# Interface chemistry of an antibody Fv designed against RNA-free ribonuclease P

A surface crowded with charged side chains is hard to bind, because each group that loses its water needs a suitable partner in return. The largely helical site considered here, on RNA-free ribonuclease P from Hyperthermus butylicus, poses this problem by interspersing arginines with acidic residues. All structures and binding outcomes below are computational predictions, not measurements.

Target sequence: MAEARLQRLLRVYVLDTSALTDTRLRSLLGSGSLDEAVRRFAELIASVRIAYGVEVYMPPTVYEEARRFLLSNGVTVQSFEALAAWITIKPPTRHEIRIPASIVRDYVEEVRARLARGLRVAEEHVRRAFEAGGLYAAETASREARREKLGAIIRGLRERYREATRHGMLDSVEDLDAVLLALEVRGVLVSNDEGVRRFAEALGVISIDPPKFISVLQGLLRHSKTGGVAREEAHSTS

Starting Fv: VH: EVQLLESGGGLVQPGGSLRLSCAASGFTFSDYAMSWVRQAPGKGLEWVSAISGSGGYTYYADSVKGRFTISRDNSKNTLYLQMNSLRAEDTAVYYCARHRDTYLDYYFDYWGQGTLVTVSS VL: NFMLTQPHSVSESPGKTVTISCTRSSGEIASDYVQWYQQRPGSSPTTVIYEDDQRPSGVPDRFSGSIDSSSNSASLTISGLKTEDEADYYCQSYDYDNYVVFGGGTKLTVL

The predicted pose of the binder on its target:
Amino acid sequence: MAEARLQRLLRVYVLDTSALTDTRLRSLLGSGSLDEAVRRFAELIASVRIAYGVEVYMPPTVYEEARRFLLSNGVTVQSFEALAAWITIKPPTRHEIRIPASIVRDYVEEVRARLARGLRVAEEHVRRAFEAGGLYAAETASREARREKLGAIIRGLRERYREATRHGMLDSVEDLDAVLLALEVRGVLVSNDEGVRRFAEALGVISIDPPKFISVLQGLLRHSKTGGVAREEAHSTS
Amino acid sequence: EVQLLESGGGLVQPGGSLRLSCAASGFTFSDYAMSWVRQAPGKGLEWVSAISGSGGYTYYADSVKGRFTISRDNSKNTLYLQMNSLRAEDTAVYYCARHRDTYLDYYFDYWGQGTLVTVSS
Amino acid sequence: NFMLTQPHSVSESPGKTVTISCTRSSGEIASDYVQWYQQRPGSSPTTVIYEDDQRPSGVPDRFSGSIDSSSNSASLTISGLKTEDEADYYCQSYDYDNYVVFGGGTKLTVL
């Protein structure tokens, strides 16, 4: 029972967008370009699919987001399609998936805390704008200087508001779809986003980061070259 | 009247394990996020870990990630800290602290009396 | 990750006013609320200021908190010092990743 469940977990994976956009993928796959890294990733996924039946899933929403990102950053259509050929694109069955009420309650509490912090950021930047306006009135500043100062305050507000309200939190429908799909197919979620992984793990979904995912797949291929049995017996006897 | 009572402290060798408990009373326990905060002898306060009211979300200081596990049993009004792979620098008085609101805002309005953990070879 | 820096010790005479500073090393002090805790020898901490400048019920109005964005610091001010105010004082804040940060603590001596 435990071994069969572990083997299932090693055979089904769901990718979020971060799994394809992680900047460490080029070095982990020994590639000089993102395009080459995508091709090597496709080969890795294909190889473990053929050798072990490892399934890699992606929701359509994540697929579209990843496609836009990769093509905009120098990945050829050919390389992307080679990768996509080995990934199963499947929407989560959202209307049939159930989430425990306590988890939804915890998520609502986190959202409220982050909104309160965001309001404080806004209040402080209003205070800064008021103080800056007073200084410019007292010191005959140019119209251009006043506009530049206001622009800086607004950019600071936007940056810190995003940090206070969104950093480390599940905050997009694409990320939610990846978690829901992983729950539905009982797969391992592959993501480098701490908020996405935290939400997934609260639902009982196992998650790993993209470097660990690549390491696991590479380890499976080394295992297949040795016939598999020797490595498994060593772990079982320890 | 809110009361928080820590227990489970003691002497343990490096590499050992210990489980702390905090018994809560005088409030609806499941409506409040909870934290562990520690204080090494003669030193300042250091936050260790936090847990949401339901127990679904947990947070850890970098110094304890992977070694400590915070948990709660809302049916027993009890907060726990499982400490594994203990090191000498984990020697401290451990306080259980209640967050003021149902949010994970980090204002601690009530503190327990603390329980001493000593890790020595 | 940021640090909160407090003076190691301060001292002042009964009846006088003391100010304890708390300087944030990175990011802005005003972005996240600051709390102040009092810890008497042998006791657990208790809150004297929350949300920068608010007093819990039962805390005398001679305790006050403030924020100074220009020096990136918070301050605890205790006026009309009494001998029972002799304690360690900690500032505390948090960052956007929900990590809690305490200052190093300040020992207040009332002479």

Residues are numbered sequentially along each chain, and those of the antibody are labelled heavy or light. The starting Fv cannot be placed reliably on the target.

## CDR-L1, CDR-L3 and CDR-H2

Design 1 carries light E28→D and is predicted to be as poor a binder as the starting Fv. The mutation shortens an acidic side chain in CDR-L1, but neither version has a dependable pose from which to read contacts. It is not kept.

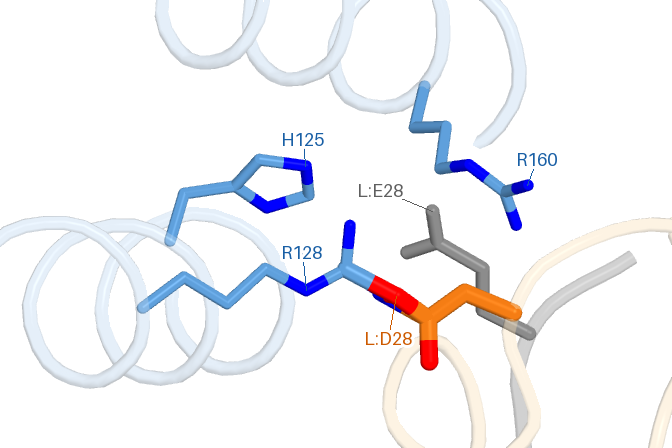
Light E28→D near target H125, R128 and R160, with the old side chain in gray, the new one in orange and target residues in blue. Throughout, dashed lines are the polar contacts of just the one model drawn; the text follows the consensus of the predictions, so the two can differ.

Design 2 combines heavy S52→L with light Y94→W, and its predicted affinity remains as poor as at the start. Larger, more hydrophobic side chains in CDR-H2 and CDR-L3 leave the binding mode undefined, and both are dropped.

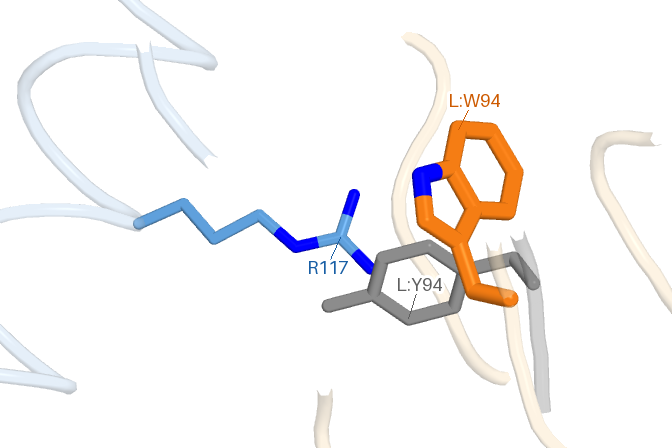
Light Y94→W near target R117, with the old binder superimposed on the new pose.

Design 3, with heavy S52→K in place, is expected to bind far better than the starting Fv. A defined pose emerges, in which this CDR-H2 lysine lies against target D106 and forms a salt bridge with target E110. Serine and leucine cannot supply that charge, so pairing with the acidic patch plausibly settles the loop. This becomes the best design so far.

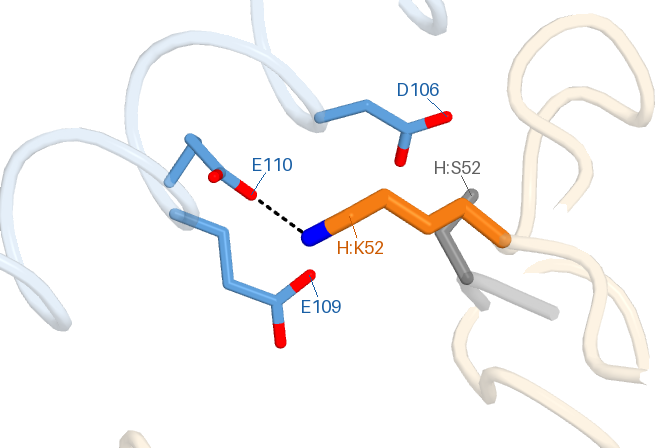
Heavy S52→K with target D106, E109 and E110.

## CDR-L2, CDR-H2 and the interface rim

Design 4 adds light D53→N, which leaves predicted binding about unchanged. Neither side chain makes a lasting target contact from this CDR-L2 position. Elsewhere, the heavy chain gains contacts with target R105, E109 and R112, while the light chain loses contacts with target R160 and A164. The mutation is not carried forward.

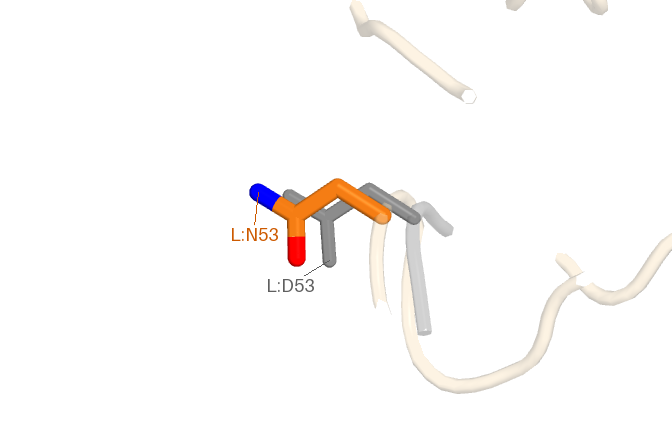
Light D53→N, with no target residue close enough to show.

In design 5, heavy S54→Y disfavors binding in the prediction. The serine sits against target S102 and hydrogen-bonds to target D106 through both backbone and side chain, whereas the tyrosine variant has no reliable placement. The ring is probably too large to preserve this close polar fit, and serine stays.

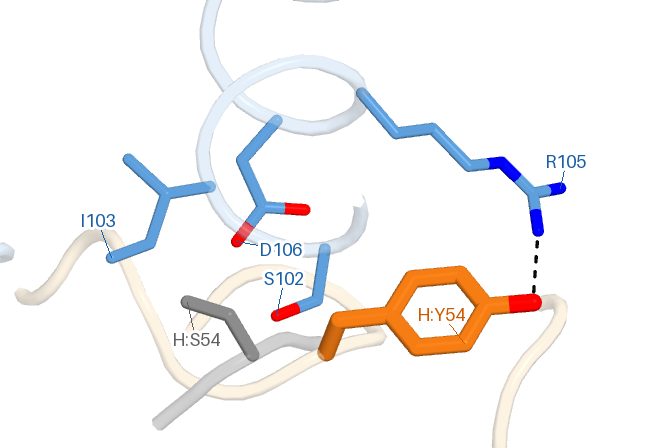
Heavy S54→Y with target S102, I103, R105 and D106.

When design 6 introduces heavy T102→G and light E28→D, computed affinity holds roughly steady. The glycine grazes target E109, where threonine has no stable contact. The shorter light-chain acid keeps its salt bridge to target R128, but loses target R160 and approaches the like charge of target E124. Other shifts, including a new salt bridge from heavy D105 to target R112, may compensate. Neither mutation is retained.

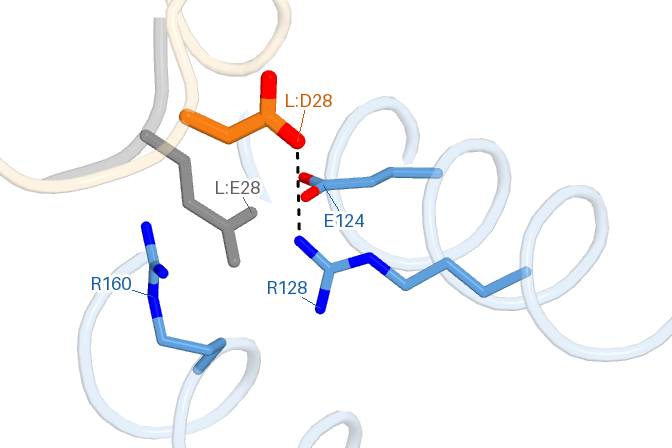
Light E28→D with target E124, R128 and R160.

## The heavy-chain face: CDR-H2 and CDR-H3

Design 7 combines heavy Y57→F, R100→S and Y103→V, which make a far better predicted binder than the best design so far. Heavy F57 keeps the tyrosine's contacts with target D106, R198, F199 and A202, and also reaches target I103. In CDR-H3, heavy position 100 makes no steady contact before or after, and position 103 gains only a glancing one with target A113. Light E28 no longer rests against target R160.

Removing a hydroxyl may suit the partly nonpolar patch, and removing an arginine may ease repulsion from the target's basic residues, but the contributions cannot be separated. All three mutations are carried forward.

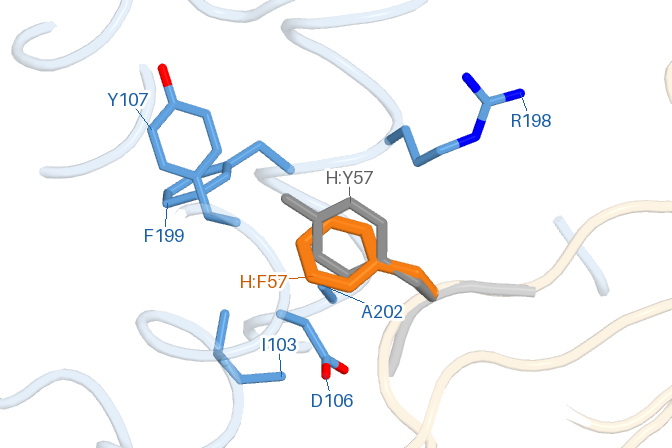
Heavy Y57→F with target I103, D106, Y107, R198, F199 and A202.

Design 8 introduces heavy S54→T, heavy G56→F and light A30→D, and its predicted affinity falls sharply. Beforehand, heavy S54 hydrogen-bonds to target D106, heavy G56 skims target I103, E201 and A202, and light A30 contacts target R120 and E124. Afterwards, the pose is uncertain. Crowding in CDR-H2 and repulsion from target E124 are both possible causes, though neither is isolated. The set is discarded.

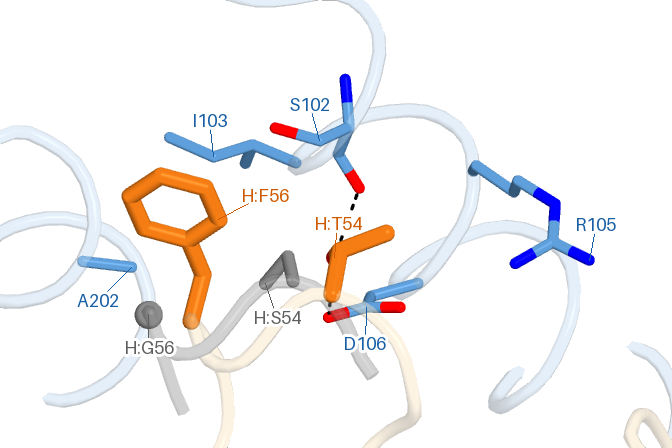
Heavy S54→T and G56→F with target S102, I103, R105, D106 and A202.

Design 9, with heavy S100→P, is expected to bind about as well as design 7. Proline, like serine, makes no persistent target contact here. The light-chain contacts rearrange, with light D32 replacing light D52 in a salt bridge to target R120. Serine is kept.

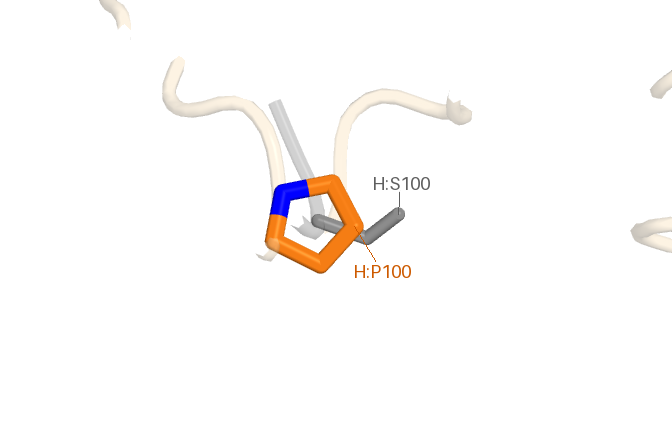
Heavy S100→P, with no target residue near enough to be drawn.

## CDR-L3 and the neighboring CDR-H3

Design 10 tests light D97→S, which leaves modelled binding essentially unchanged. Both aspartate and serine hydrogen-bond to target H167, suggesting that this contact needs no negative charge. Target R120 meanwhile exchanges its bonds to light A30 and D52 for a hydrogen bond to light Y94. The mutation is not adopted.

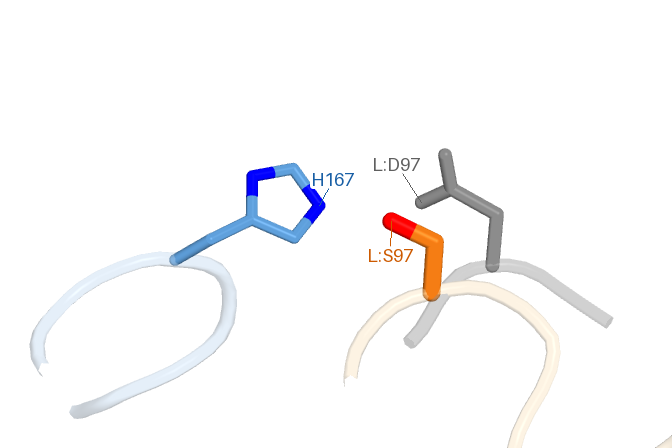
Light D97→S beside target H167.

In design 11, heavy T102→G together with light D97→S has a roughly neutral influence on predicted binding. Glycine again brushes target E109, and serine preserves the hydrogen bond to target H167. New backbone hydrogen bonds to target R117 and R120 appear, while light E28 moves near the acidic target E124. Design 7 remains the best design so far.

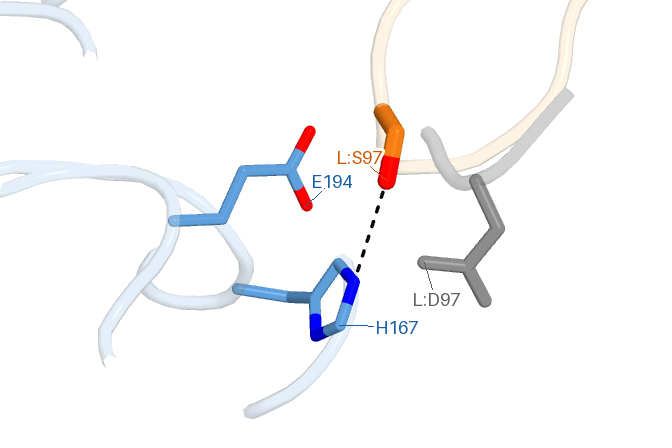
Light D97→S near target H167 and E194, with the old binder overlaid on the new pose.

## The flanks of CDR-H2 and the light-chain edge

When design 12 introduces heavy T58→K and light D32→N, predicted affinity rises. Heavy position 58 goes from marginal contact with target R198 to a backbone hydrogen bond, while light position 32 gives up its faint contacts with target R117, R120 and R160. Light E28 also settles back against target R160. The new hydrogen bond may help, but it does not show that lysine's charge matters, and neither mutation is tested alone. Both are carried forward.

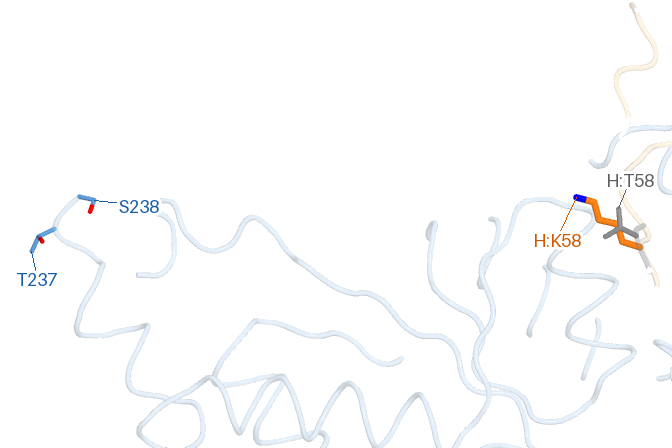
Heavy T58→K with target T237 and S238.

Design 13 carries heavy K52→Y, which makes a poorer predicted binder than design 12. Tyrosine still lies against target D106 and E110, but the salt bridge to E110 disappears, and heavy F57 loses contact with target I103 and R198. New contacts, including a hydrogen bond from heavy Y59 to target E110, apparently do not compensate. Together with the serine and leucine results, this suggests that the position needs positive charge more than bulk. Lysine stays.

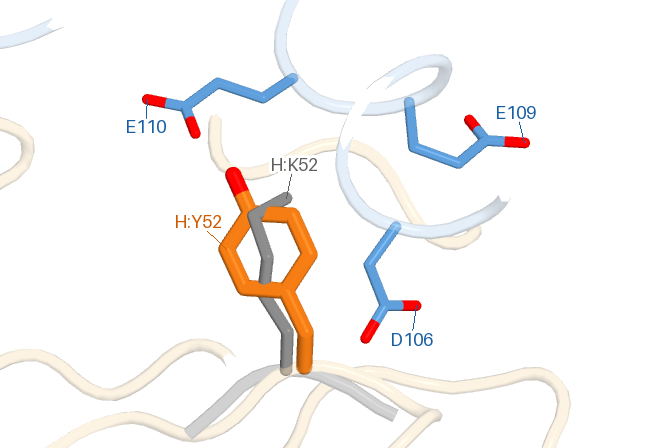
Heavy K52→Y with target D106, E109 and E110.

Design 14 applies light D97→S to design 12, and predicted affinity is approximately maintained. Serine hydrogen-bonds to target H167, which aspartate only rests against in this background. Contacts around target R117 and R120 shift without evident net benefit, and the mutation is not kept.

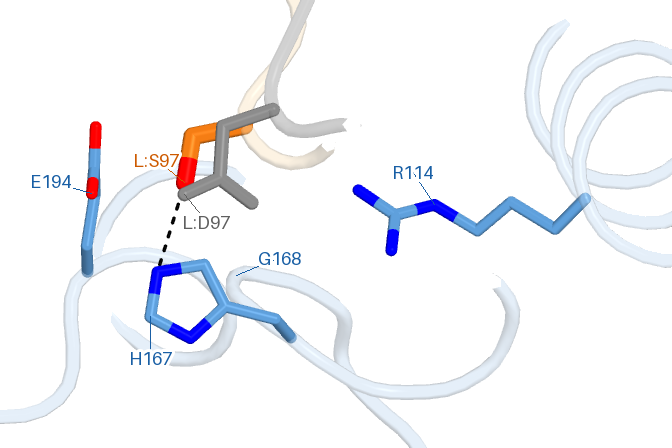
Light D97→S with target R114, H167, G168 and E194.

## The whole interface

Design 12 is the best overall, with a confidently modelled interface and far better predicted binding than the starting Fv. It carries heavy S52→K, Y57→F, T58→K, R100→S and Y103→V, plus light D32→N.

Final Fv: VH: EVQLLESGGGLVQPGGSLRLSCAASGFTFSDYAMSWVRQAPGKGLEWVSAIKGSGGFKYYADSVKGRFTISRDNSKNTLYLQMNSLRAEDTAVYYCARHSDTVLDYYFDYWGQGTLVTVSS VL: NFMLTQPHSVSESPGKTVTISCTRSSGEIASNYVQWYQQRPGSSPTTVIYEDDQRPSGVPDRFSGSIDSSSNSASLTISGLKTEDEADYYCQSYDYDNYVVFGGGTKLTVL

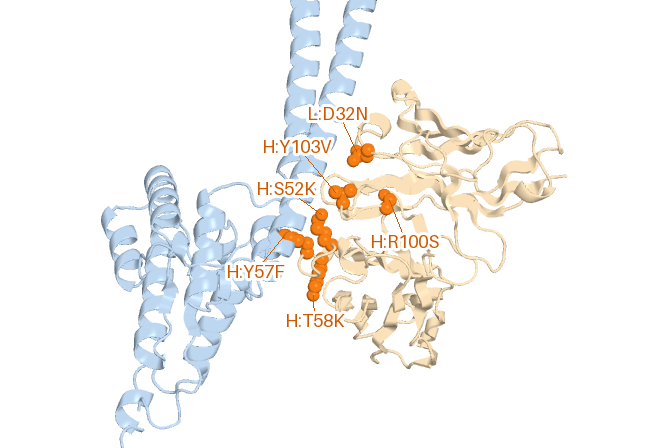
The final complex, with the target in pale blue, the binder in pale orange and side chains that differ from the start as orange spheres.

The predictions favor a CDR-H2 that matches the target in both charge and shape. The clearest preferences are lysine at heavy 52, paired with target E110, and a small hydrogen-bonding serine at heavy 54, beside target D106. Phenylalanine at heavy 57, against target I103, F199 and A202, and a backbone hydrogen bond between heavy K58 and target R198 also accompany gains, although only in combination with other mutations.

The target's arginines meet acidic and aromatic partners. Heavy D105 pairs with target R117, light D52 with target R120, and light E28 with target R128 and R160, while light Y33, Y94 and Y96 cover the surface around target R117 to V121. Most of these roles are inferred from the modelled structure alone.

The substitutions tried at light 53, light 97 and heavy 102 bring little change, as does proline in place of heavy S100. The predictions argue against an uncharged residue at heavy 52 or a large ring at heavy 54. They also disfavor enlarging heavy 54 and 56 while placing an acid at light 30, next to target E124.